Designing a nanobody against a PilZ domain-containing protein

The target is a PilZ domain-containing protein from Bradyrhizobium, possibly just one domain of it: MNNRIGERHEVLQAGTISFRGSAFDCTIHNISIGGANLEVGNGLKIPDSFRLLIDPEFGNRHCHVVWRKERRIGVAFD

The starting binder is a nanobody, numbered sequentially along the chain shown: QVQLQESGGGLVQPGGSLRLSCAASGTDLSRSLVGWYRQAPGKERELVASIFSSGRILYAESVEGRFTISRDNVKNTLYLQMNSLKPEDTAMYYCRDRRTRSWGQGTQVTVSS

Backbone model:
């Protein structure tokens, strides 16, 4: 069994993606110190870089897309 | 069963105001992440404003300073006060409790001279 640096935690947590003045819901499926797996709505065109708000009380993180598959995107925190 | 009923939309001139209401049943809005969303024809449905159970509020940059979200926990009703309306605010407006994933029929807001 391989352990990762920045162990990912399985969550189903509310998130918000923000870019170009607009904001959109997402679901955070897992998150680590270095990145996250996000689920977005059908048809939503997410740019390669954006801000992810995990909870307004935790602030926001700038991130970029590492992979895309159907409604899922993997991001790395900048 | 969760039901969300939006109302208060209409036709208004630029610079005008409208107040939207969302009556909820089958869910307690005070214990959820709730918000207003909008969708213009041919565009993605986007978040307008949300309010957390803690009372903290998030606005989309495009509406900040003009719109005010509020919640009446006794009536289990979410409100959106929309001031200084612009043509680009024209859309179908929906409320949502993110825990339920249900959408109502929405209420149309049209800003036109």
């Amino acid at each position: 069994m391989n352990n990762r640096i920045g162990e990912r935690h399985e969550v189903l947590q509310a998130g918000t993606i923000s870019f170009r003045g607009s904001a959109f819901d997402c679901t955070i499926h897992n998150i680590s110190i270095g990145g996250a797996n996000l689920e977005v709505g059908n048809g939503l065109k997410i740019p390669d870089s954006f801000r992810l708000l995990i909870d307004p009380e935790f602030g926001n993180r700038h991130c970029h897309v590492v992979w895309r598959k159907e409604r899922r995107i993997g991001v790395a925190f900048d | 069963q969760v039901q969300l009923q939006e109302s208060g939309g209409g036709l208004v001139q630029p610079g005008g105001s409208l107040r939207l209401s969302c009556a909820a049943s089958g869910t307690d809005l005070s214990r959820s992440l709730v918000g207003w969303y909008r969708q213009a024809p041919g565009k993605e449905r986007e978040l307008v404003a949300s309010i957390f159970s803690s009372g903290r509020i998030l606005y989309a940059e495009s509406v900040e300073g003009r719109f005010t979200i509020s919640r009446d926990n006794v009536k289990n009703t979410l409100y959106l006060q929309m001031n200084s309306l612009k043509p680009e605010d024209t859309a179908m407006y929906y409320c949502r409790d993110r825990r339920t994933r249900s959408w109502g029929q929405g209420t149309q807001v049209t800003v036109s001279s």

Every structure and outcome described here is computed, and none comes from a binding experiment.

What happens when the binder takes Phe52Trp and Arg98Ser together? Phe52, in CDR2, rests on target Pro56. Arg98, in CDR3, lies against target Ala14 and Asp25, forms a salt bridge with Asp25, and hydrogen-bonds to the backbone of Gly15 and Cys26. The pair is predicted to impair binding, so the starting design remains the template, the best design so far. The mutant has no reliable placement on the target. Serine lacks arginine's reach and charge, a likely cost, although the bulkier tryptophan may also contribute.

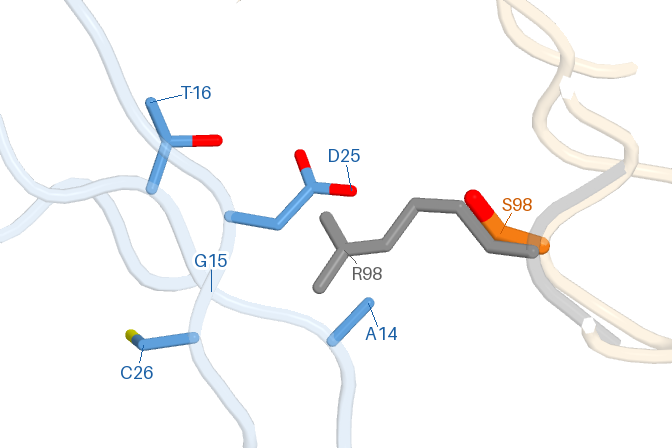
Arg98Ser is overlaid on the template's pose, with the old side chain in gray, the new one in orange, and target Ala14, Gly15, Asp25 and Cys26 in blue. In every panel, a dashed line is a polar contact in that particular model; the text goes by what most predictions agree on, which may be fewer bonds.

How does Arg56Ser fare, given that this CDR2 arginine only grazes target Pro56? It is predicted to be deleterious, and no dependable bound structure emerges. So faint an original contact does not explain the loss.

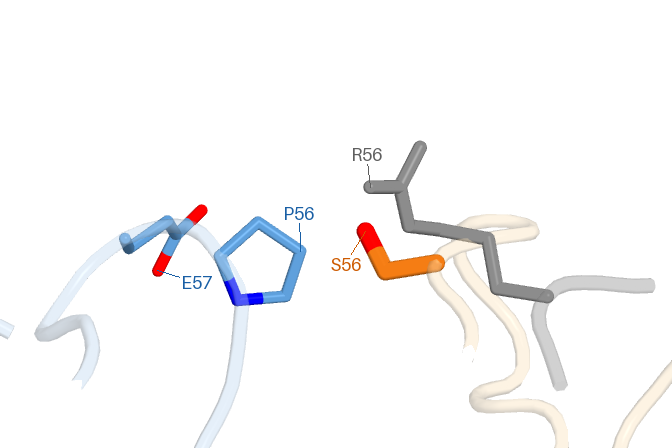
Arg56Ser is shown beside target Pro56 and Glu57.

What does Arg98Phe do on its own, placing a ring where the binder meets target Ala14, Gly15, Asp25 and Cys26? The mutation is predicted to impair binding and leaves the pose uncertain. Phenylalanine offers bulk but can neither pair with a carboxylate nor donate side-chain hydrogen bonds, which suggests that packing alone is insufficient here.

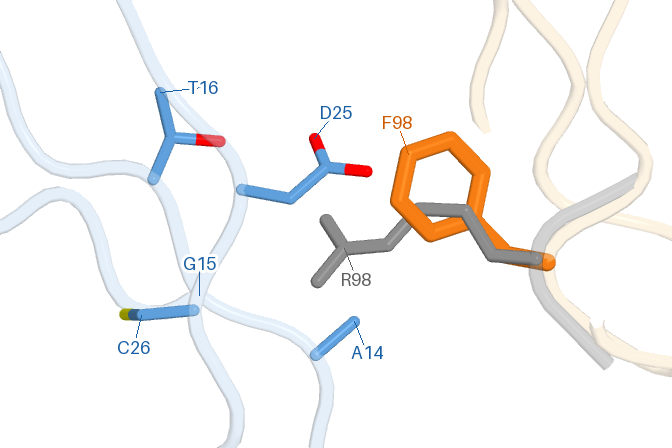
Arg98Phe is overlaid on the template's pose near target Ala14, Gly15, Asp25 and Cys26.

What about Leu33Phe with Arg96His? In the binder, Leu33 of CDR1 brushes target Ala14, while Arg96 of CDR3 makes a second salt bridge to target Asp25. This combination is predicted to be deleterious, with no convincing complex. Histidine is shorter and mostly uncharged at neutral pH, so it probably weakens the charge pairing, but its effect cannot be separated from that of the phenylalanine.

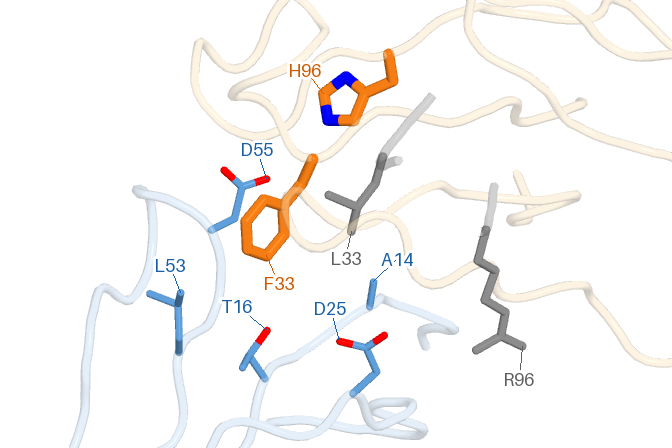
Leu33Phe and Arg96His appear with target Ala14, Thr16, Asp25, Leu53 and Asp55.

What follows from Phe52Asn, which swaps the binder's ring on target Pro56 for a small amide? It is predicted to improve binding greatly, and this mutant becomes the template. Asn52 hydrogen-bonds to target Asp55 and the backbone of Pro56, and sits against Phe58. Elsewhere, binder Leu33 reaches target Asp55, and binder Ser62 bonds to the backbone of target Gly21. The likely reason is that this target loop offers polar partners that a well-placed amide can use and a phenyl ring cannot.

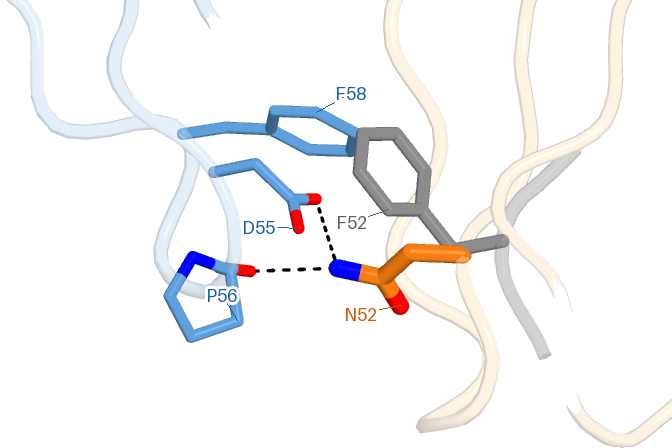
Phe52Asn is shown with target Asp55, Pro56 and Phe58.

How does Arg56His fare, now that binder Arg56 lies against target Glu57 and Phe58 and forms a salt bridge with Glu57? It is predicted to impair binding. His56 touches target Gly59 instead, and the binder shifts. Its Leu33 gains target Ala14 and Gly15 and its Leu47 gains Thr16, while its framework residues Glu44 and Glu46 let go of target Leu44, Ser22 and Phe24. In this mutant, the gains apparently fail to cover the losses.

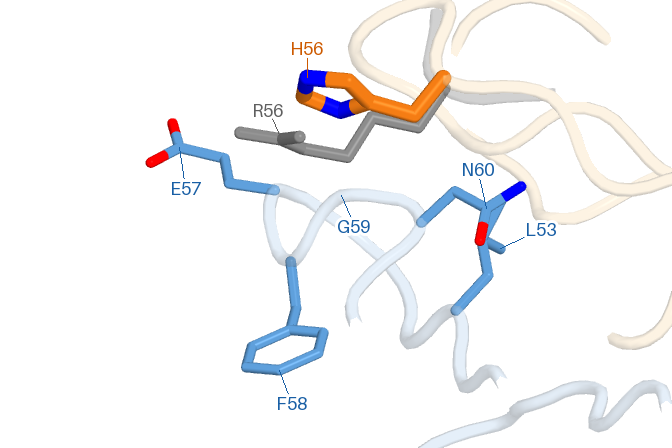
Arg56His is shown near target Glu57, Phe58 and Gly59, with the old binder laid onto the new pose.

What if Arg56Ser comes with Lys in place of the other arginine, Arg96Lys, changing the binder residues that pair with target Glu57 and Asp25, respectively? Together they are predicted to be beneficial, and both join Asn52 in the template. Lys96 keeps the salt bridge to Asp25, while Ser56 only skims target Leu53, Gly59 and Asn60. The binder shifts, with the same gains at Leu33 and Leu47 and losses at Glu44 and Glu46 as in the histidine mutant, so that exchange alone cannot explain the benefit. A small serine may suit the shifted pose, or lysine may fit it better. Since Arg56Ser alone was unfavorable in the starting design, context seems to matter, and neither mutation can take sole credit.

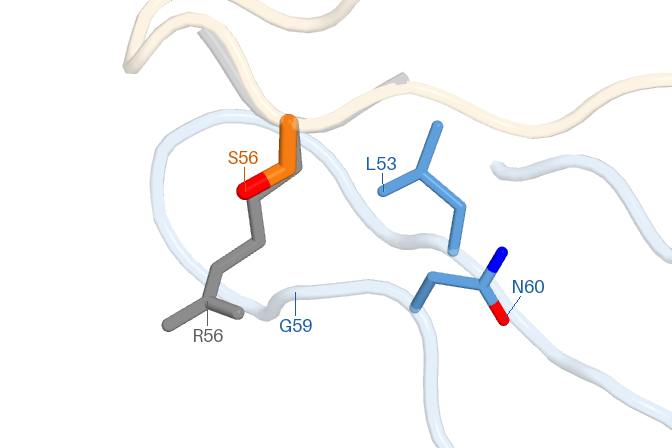
Arg56Ser is shown near target Leu53, Gly59 and Asn60, with the old binder laid onto the new pose.

What do Ser50Gln and Tyr59Asn do to CDR2? Binder Ser50 touches and hydrogen-bonds to target Thr16, and binder Tyr59 uses its backbone to bond to Ser18 on the same target strand. The mutations are predicted to impair binding severely, and the mutant cannot be placed with confidence. Glutamine may be too long for the space beside Thr16, though removing the tyrosine ring could matter as well.

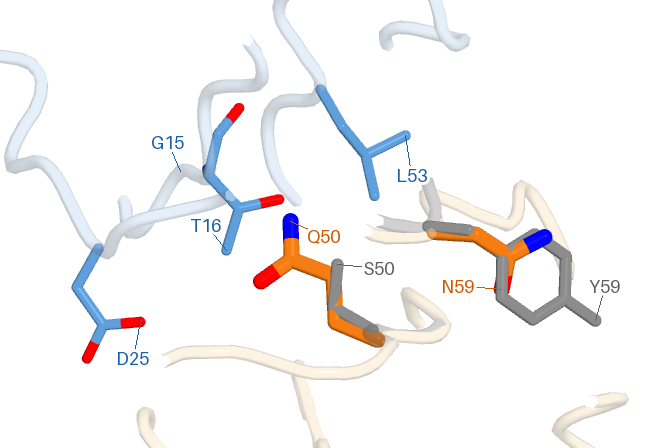
Ser50Gln and Tyr59Asn are overlaid on the template's pose near target Gly15, Thr16, Asp25 and Leu53.

What is the effect of Asn52Thr? In the current template, binder Asn52 contacts target Leu53 and Asp55 and hydrogen-bonds to the backbone of Ile54, Pro56 and Phe58. The mutation is predicted to be strongly deleterious, leaving no well-defined pose. Threonine is polar too, but its short, branched side chain probably cannot reproduce the amide's network of bonds.

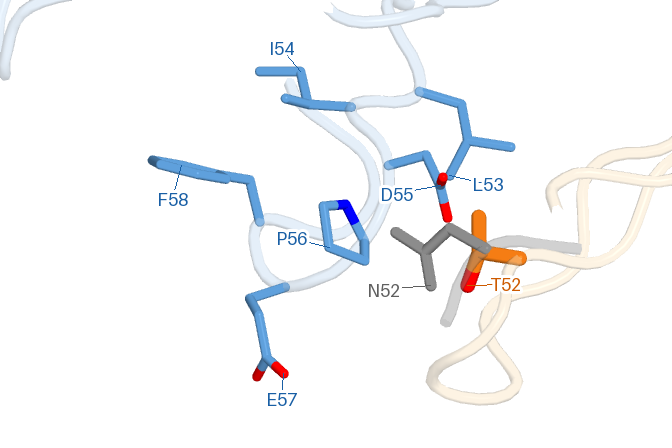
Asn52Thr appears beside the target stretch from Leu53 to Phe58.

How do Ser32Asn and Arg98Lys fare together? Binder Ser32, in CDR1, lightly touches target Asp55, while binder Arg98 still engages target Ala14, Asp25 and the backbone of Gly15 and Cys26. They are predicted to impair binding sharply, and the bound arrangement is uncertain. Lysine keeps the charge but lacks the broad guanidinium group that can bond to several partners at once. That is a plausible cause, although the mutation at 32 may share the blame.

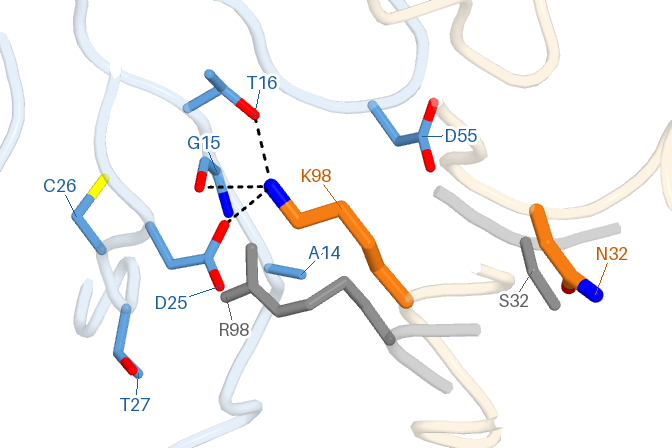
Arg98Lys and Ser32Asn are shown with target Ala14, Gly15, Asp25, Cys26 and Asp55.

What happens with Ser53Gly, where the CDR2 serine hydrogen-bonds to target Asp55 through both backbone and side chain and leans on Pro56? This mutation is predicted to be highly deleterious, with no trustworthy model of the complex. Glycine removes the hydroxyl and adds flexibility, either of which could loosen the hold on the target loop.

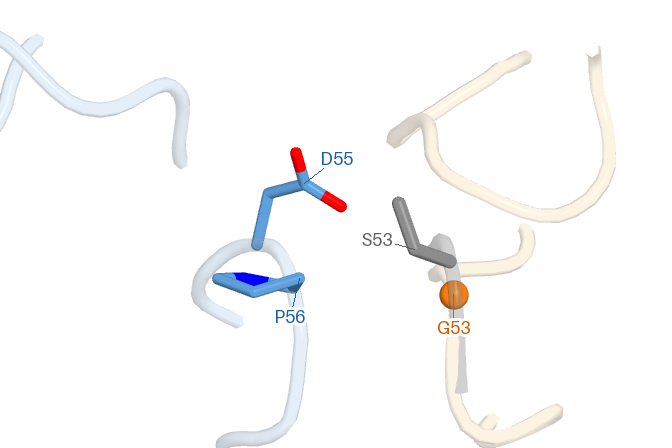
Ser53Gly is shown beside target Asp55 and Pro56.

And Asn52Ser, which puts a small hydroxyl side chain where the binder's amide bonds to the backbone of target Ile54, Pro56 and Phe58? It is predicted to impair binding greatly, and no clear pose is found. Taken with the threonine mutant, this suggests that being small and polar is not enough, and that asparagine's length and bonding geometry are what count.

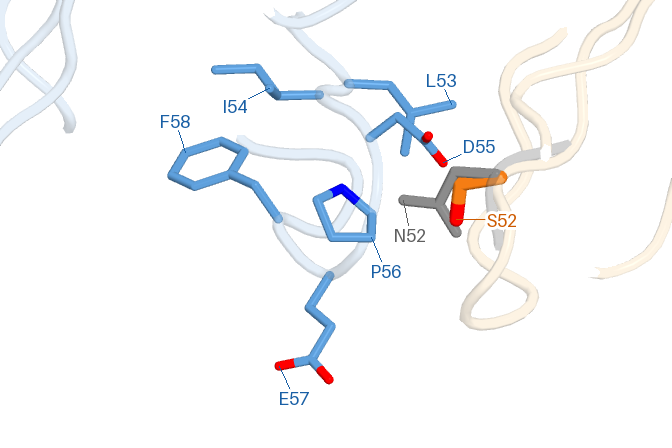
Asn52Ser is overlaid on the template's pose beside target Leu53 through Phe58.

What comes of Leu33Lys with Ile57Tyr? Binder Leu33 lies against target Ala14, Gly15 and Asp55, and the backbone of Ile57, in CDR2, bonds to target Asn60. The pair is predicted to be strongly deleterious. Lys33 retains only Ala14, and Tyr57 finds no lasting partner. The binder shifts, recovering its Glu44 and Glu46 contacts but separating its Ser50 from target Thr16 and its Leu47 from target Phe24. Losing leucine's compact nonpolar surface may unseat it, as may the added ring at 57.

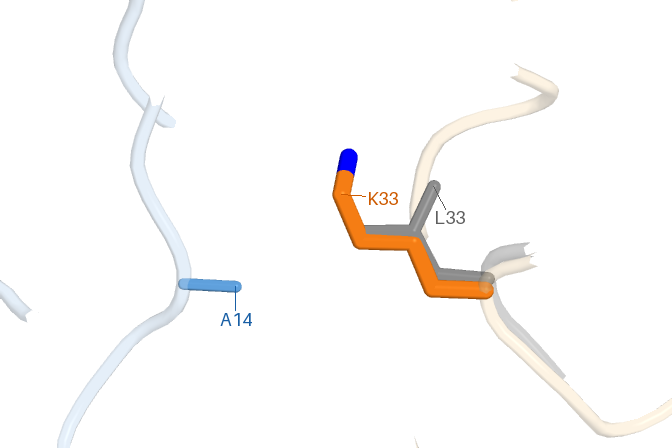
Leu33Lys is shown near target Ala14, with the old binder laid onto the new pose.

What if the same binder positions, facing target Ala14, Gly15, Asp55 and Asn60, take Leu33Asp and Ile57Val? These mutations are also predicted to impair binding severely. Neither new residue holds a consistent contact, and the binder shifts with the same gains and losses elsewhere. Aspartate may be repelled by target Asp55. With both charges faring badly at 33, a need for nonpolar packing seems likely, though each mutant also alters Ile57.

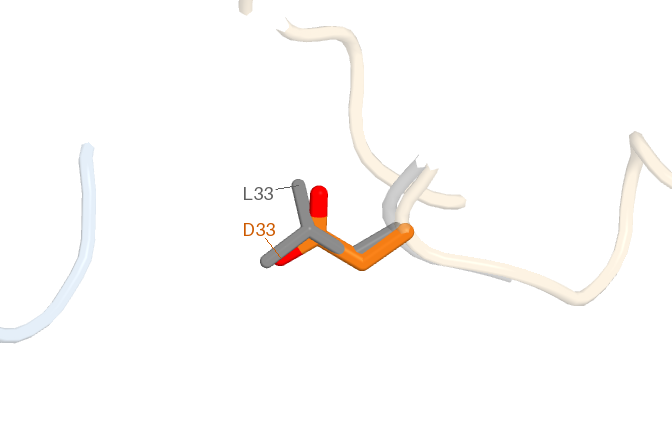
Leu33Asp is shown with the old binder laid onto the new pose and no target residue near enough to draw.

How does Leu33Phe fare alongside Leu58Asn? Binder Leu33 covers target Ala14, Gly15 and Asp55, while Leu58, in CDR2, nestles among target Thr16, Ile17, Ser18, Arg51, Leu52, Leu53 and Asn60. The combination is predicted to be highly deleterious and yields no reliable pose. A polar amide is probably a poor substitute for leucine across these target strands, and phenylalanine may crowd its own site.

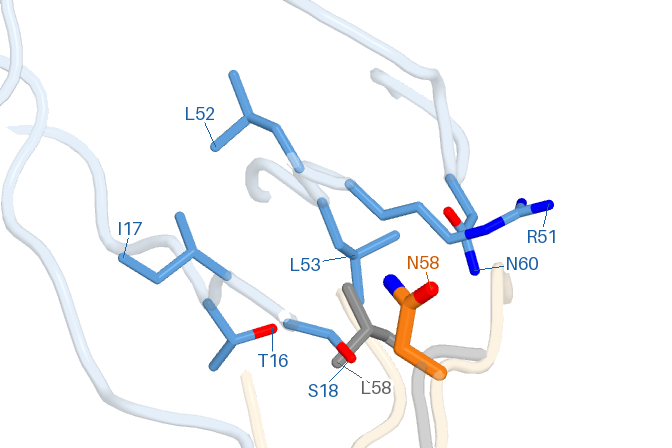
Leu58Asn is overlaid on the template's pose among target Thr16 to Ser18, Arg51 to Leu53, and Asn60.

What does Ser56Leu do, at a binder position in only glancing contact with target Leu53, Gly59 and Asn60? It is predicted to impair binding greatly, and the binder's placement becomes uncertain. The light contacts offer little explanation, but this pose may leave no room for a larger, nonpolar side chain.

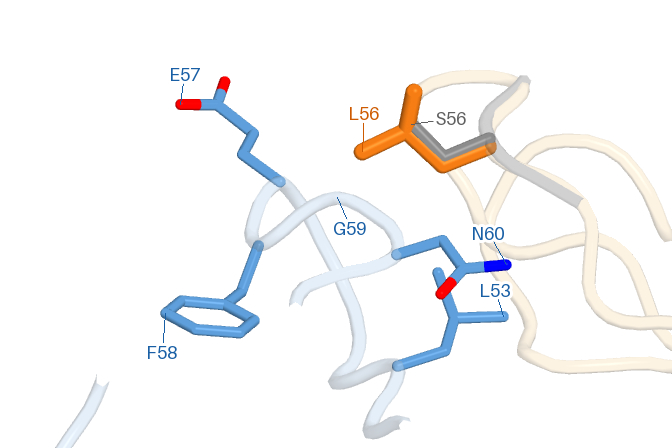
Ser56Leu is overlaid on the template's pose near target Leu53 and Glu57 through Asn60.

What about Ile57Thr with Leu58Tyr, changing the binder residue whose backbone bonds to target Asn60 and the leucine that spans the target strands around Thr16 and Leu53? The pair is predicted to be strongly deleterious. The binder adopts a different pose, in which Thr57 has no stable contact and Tyr58 meets target Asp25, Cys26, Val40 and Gly41 and hydrogen-bonds to Thr27. Tyrosine may be too large for the leucine's site, although the threonine could also disturb the loop.

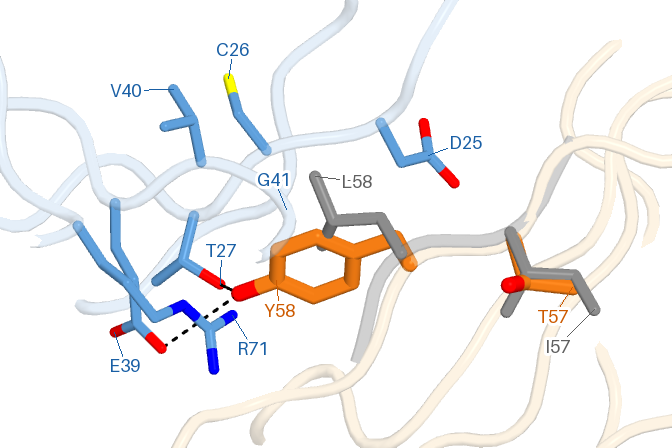
Leu58Tyr and Ile57Thr are shown near target Asp25, Cys26, Thr27, Val40 and Gly41, with the old binder laid onto the new pose.

What follows from Arg98Pro, at the binder's link to target Ala14, Gly15, Asp25 and Cys26? It is predicted to impair binding severely, with no credible complex. Proline can supply neither the salt bridge nor arginine's hydrogen bonds, and its rigid ring may also distort CDR3.

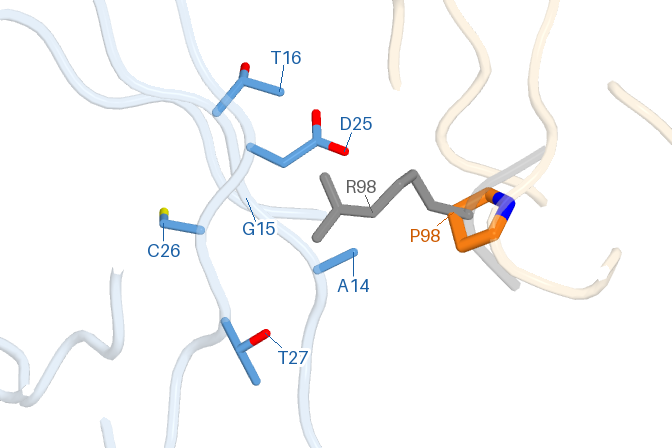
Arg98Pro is overlaid on the template's pose near target Ala14, Gly15, Asp25 and Cys26.

How does Tyr59Arg fare, given that binder Tyr59 bonds to target Ser18 through its backbone? The mutation is predicted to be highly deleterious. Arg59 only grazes Ser18, binder Ser50 loses its packing against target Thr16, and binder Ser62 loses a hydrogen bond to the backbone of target Gly21. The tyrosine ring may help position this stretch of the binder, which would explain how a side-chain change disrupts a backbone contact.

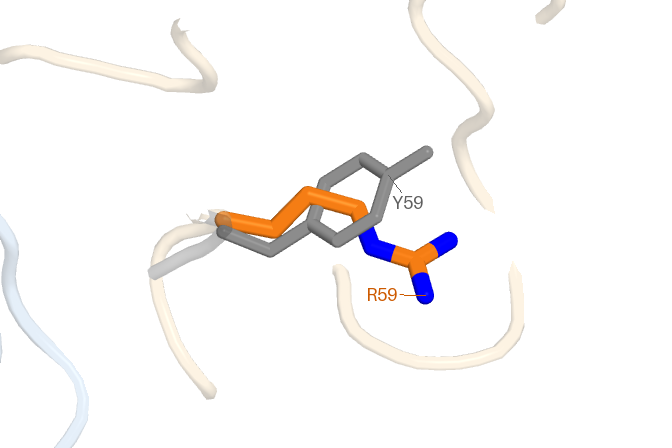
Tyr59Arg is shown with no target residue near enough to draw.

The best design carries Phe52Asn, Arg56Ser and Arg96Lys. It has a confidently modelled interface and is predicted to bind far better than the starting nanobody: QVQLQESGGGLVQPGGSLRLSCAASGTDLSRSLVGWYRQAPGKERELVASINSSGSILYAESVEGRFTISRDNVKNTLYLQMNSLKPEDTAMYYCKDRRTRSWGQGTQVTVSS

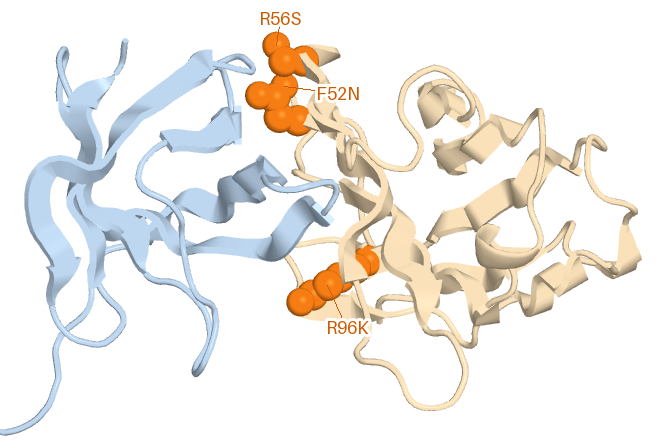
The whole final complex shows the target in pale blue and the binder in pale orange, with the side chains changed by Phe52Asn, Arg56Ser and Arg96Lys as orange spheres.

Against this target, the predictions favor a binder with precise polar contacts in two places. At the target loop around Asp55 and Pro56, they favor asparagine at binder position 52, the one individually demonstrated gain in the modelling, with Ser53 beside it and further hydrogen bonds from Ser54. At target Asp25, they favor positive charge from binder Lys96 and Arg98, joined by a hydrogen bond from framework Tyr37. Arginine is preferred at 98, probably because it also reaches the target backbone, while lysine at 96 is supported only in combination with a small serine at 56.

Across the target strands, the predictions favor leucines at binder positions 33 and 58, a small Ser50, and retention of Ile57 and Tyr59, although only Tyr59 among these is tested alone. Binder Leu47 and residues 60 to 62 extend the interface along target Gly21 to Phe24. The changes to avoid are replacing Arg98 or Tyr59, trading the amide at 52 for a hydroxyl, putting glycine at 53 or leucine at 56, and probably introducing charged, polar or aromatic side chains in place of Leu33 and Leu58.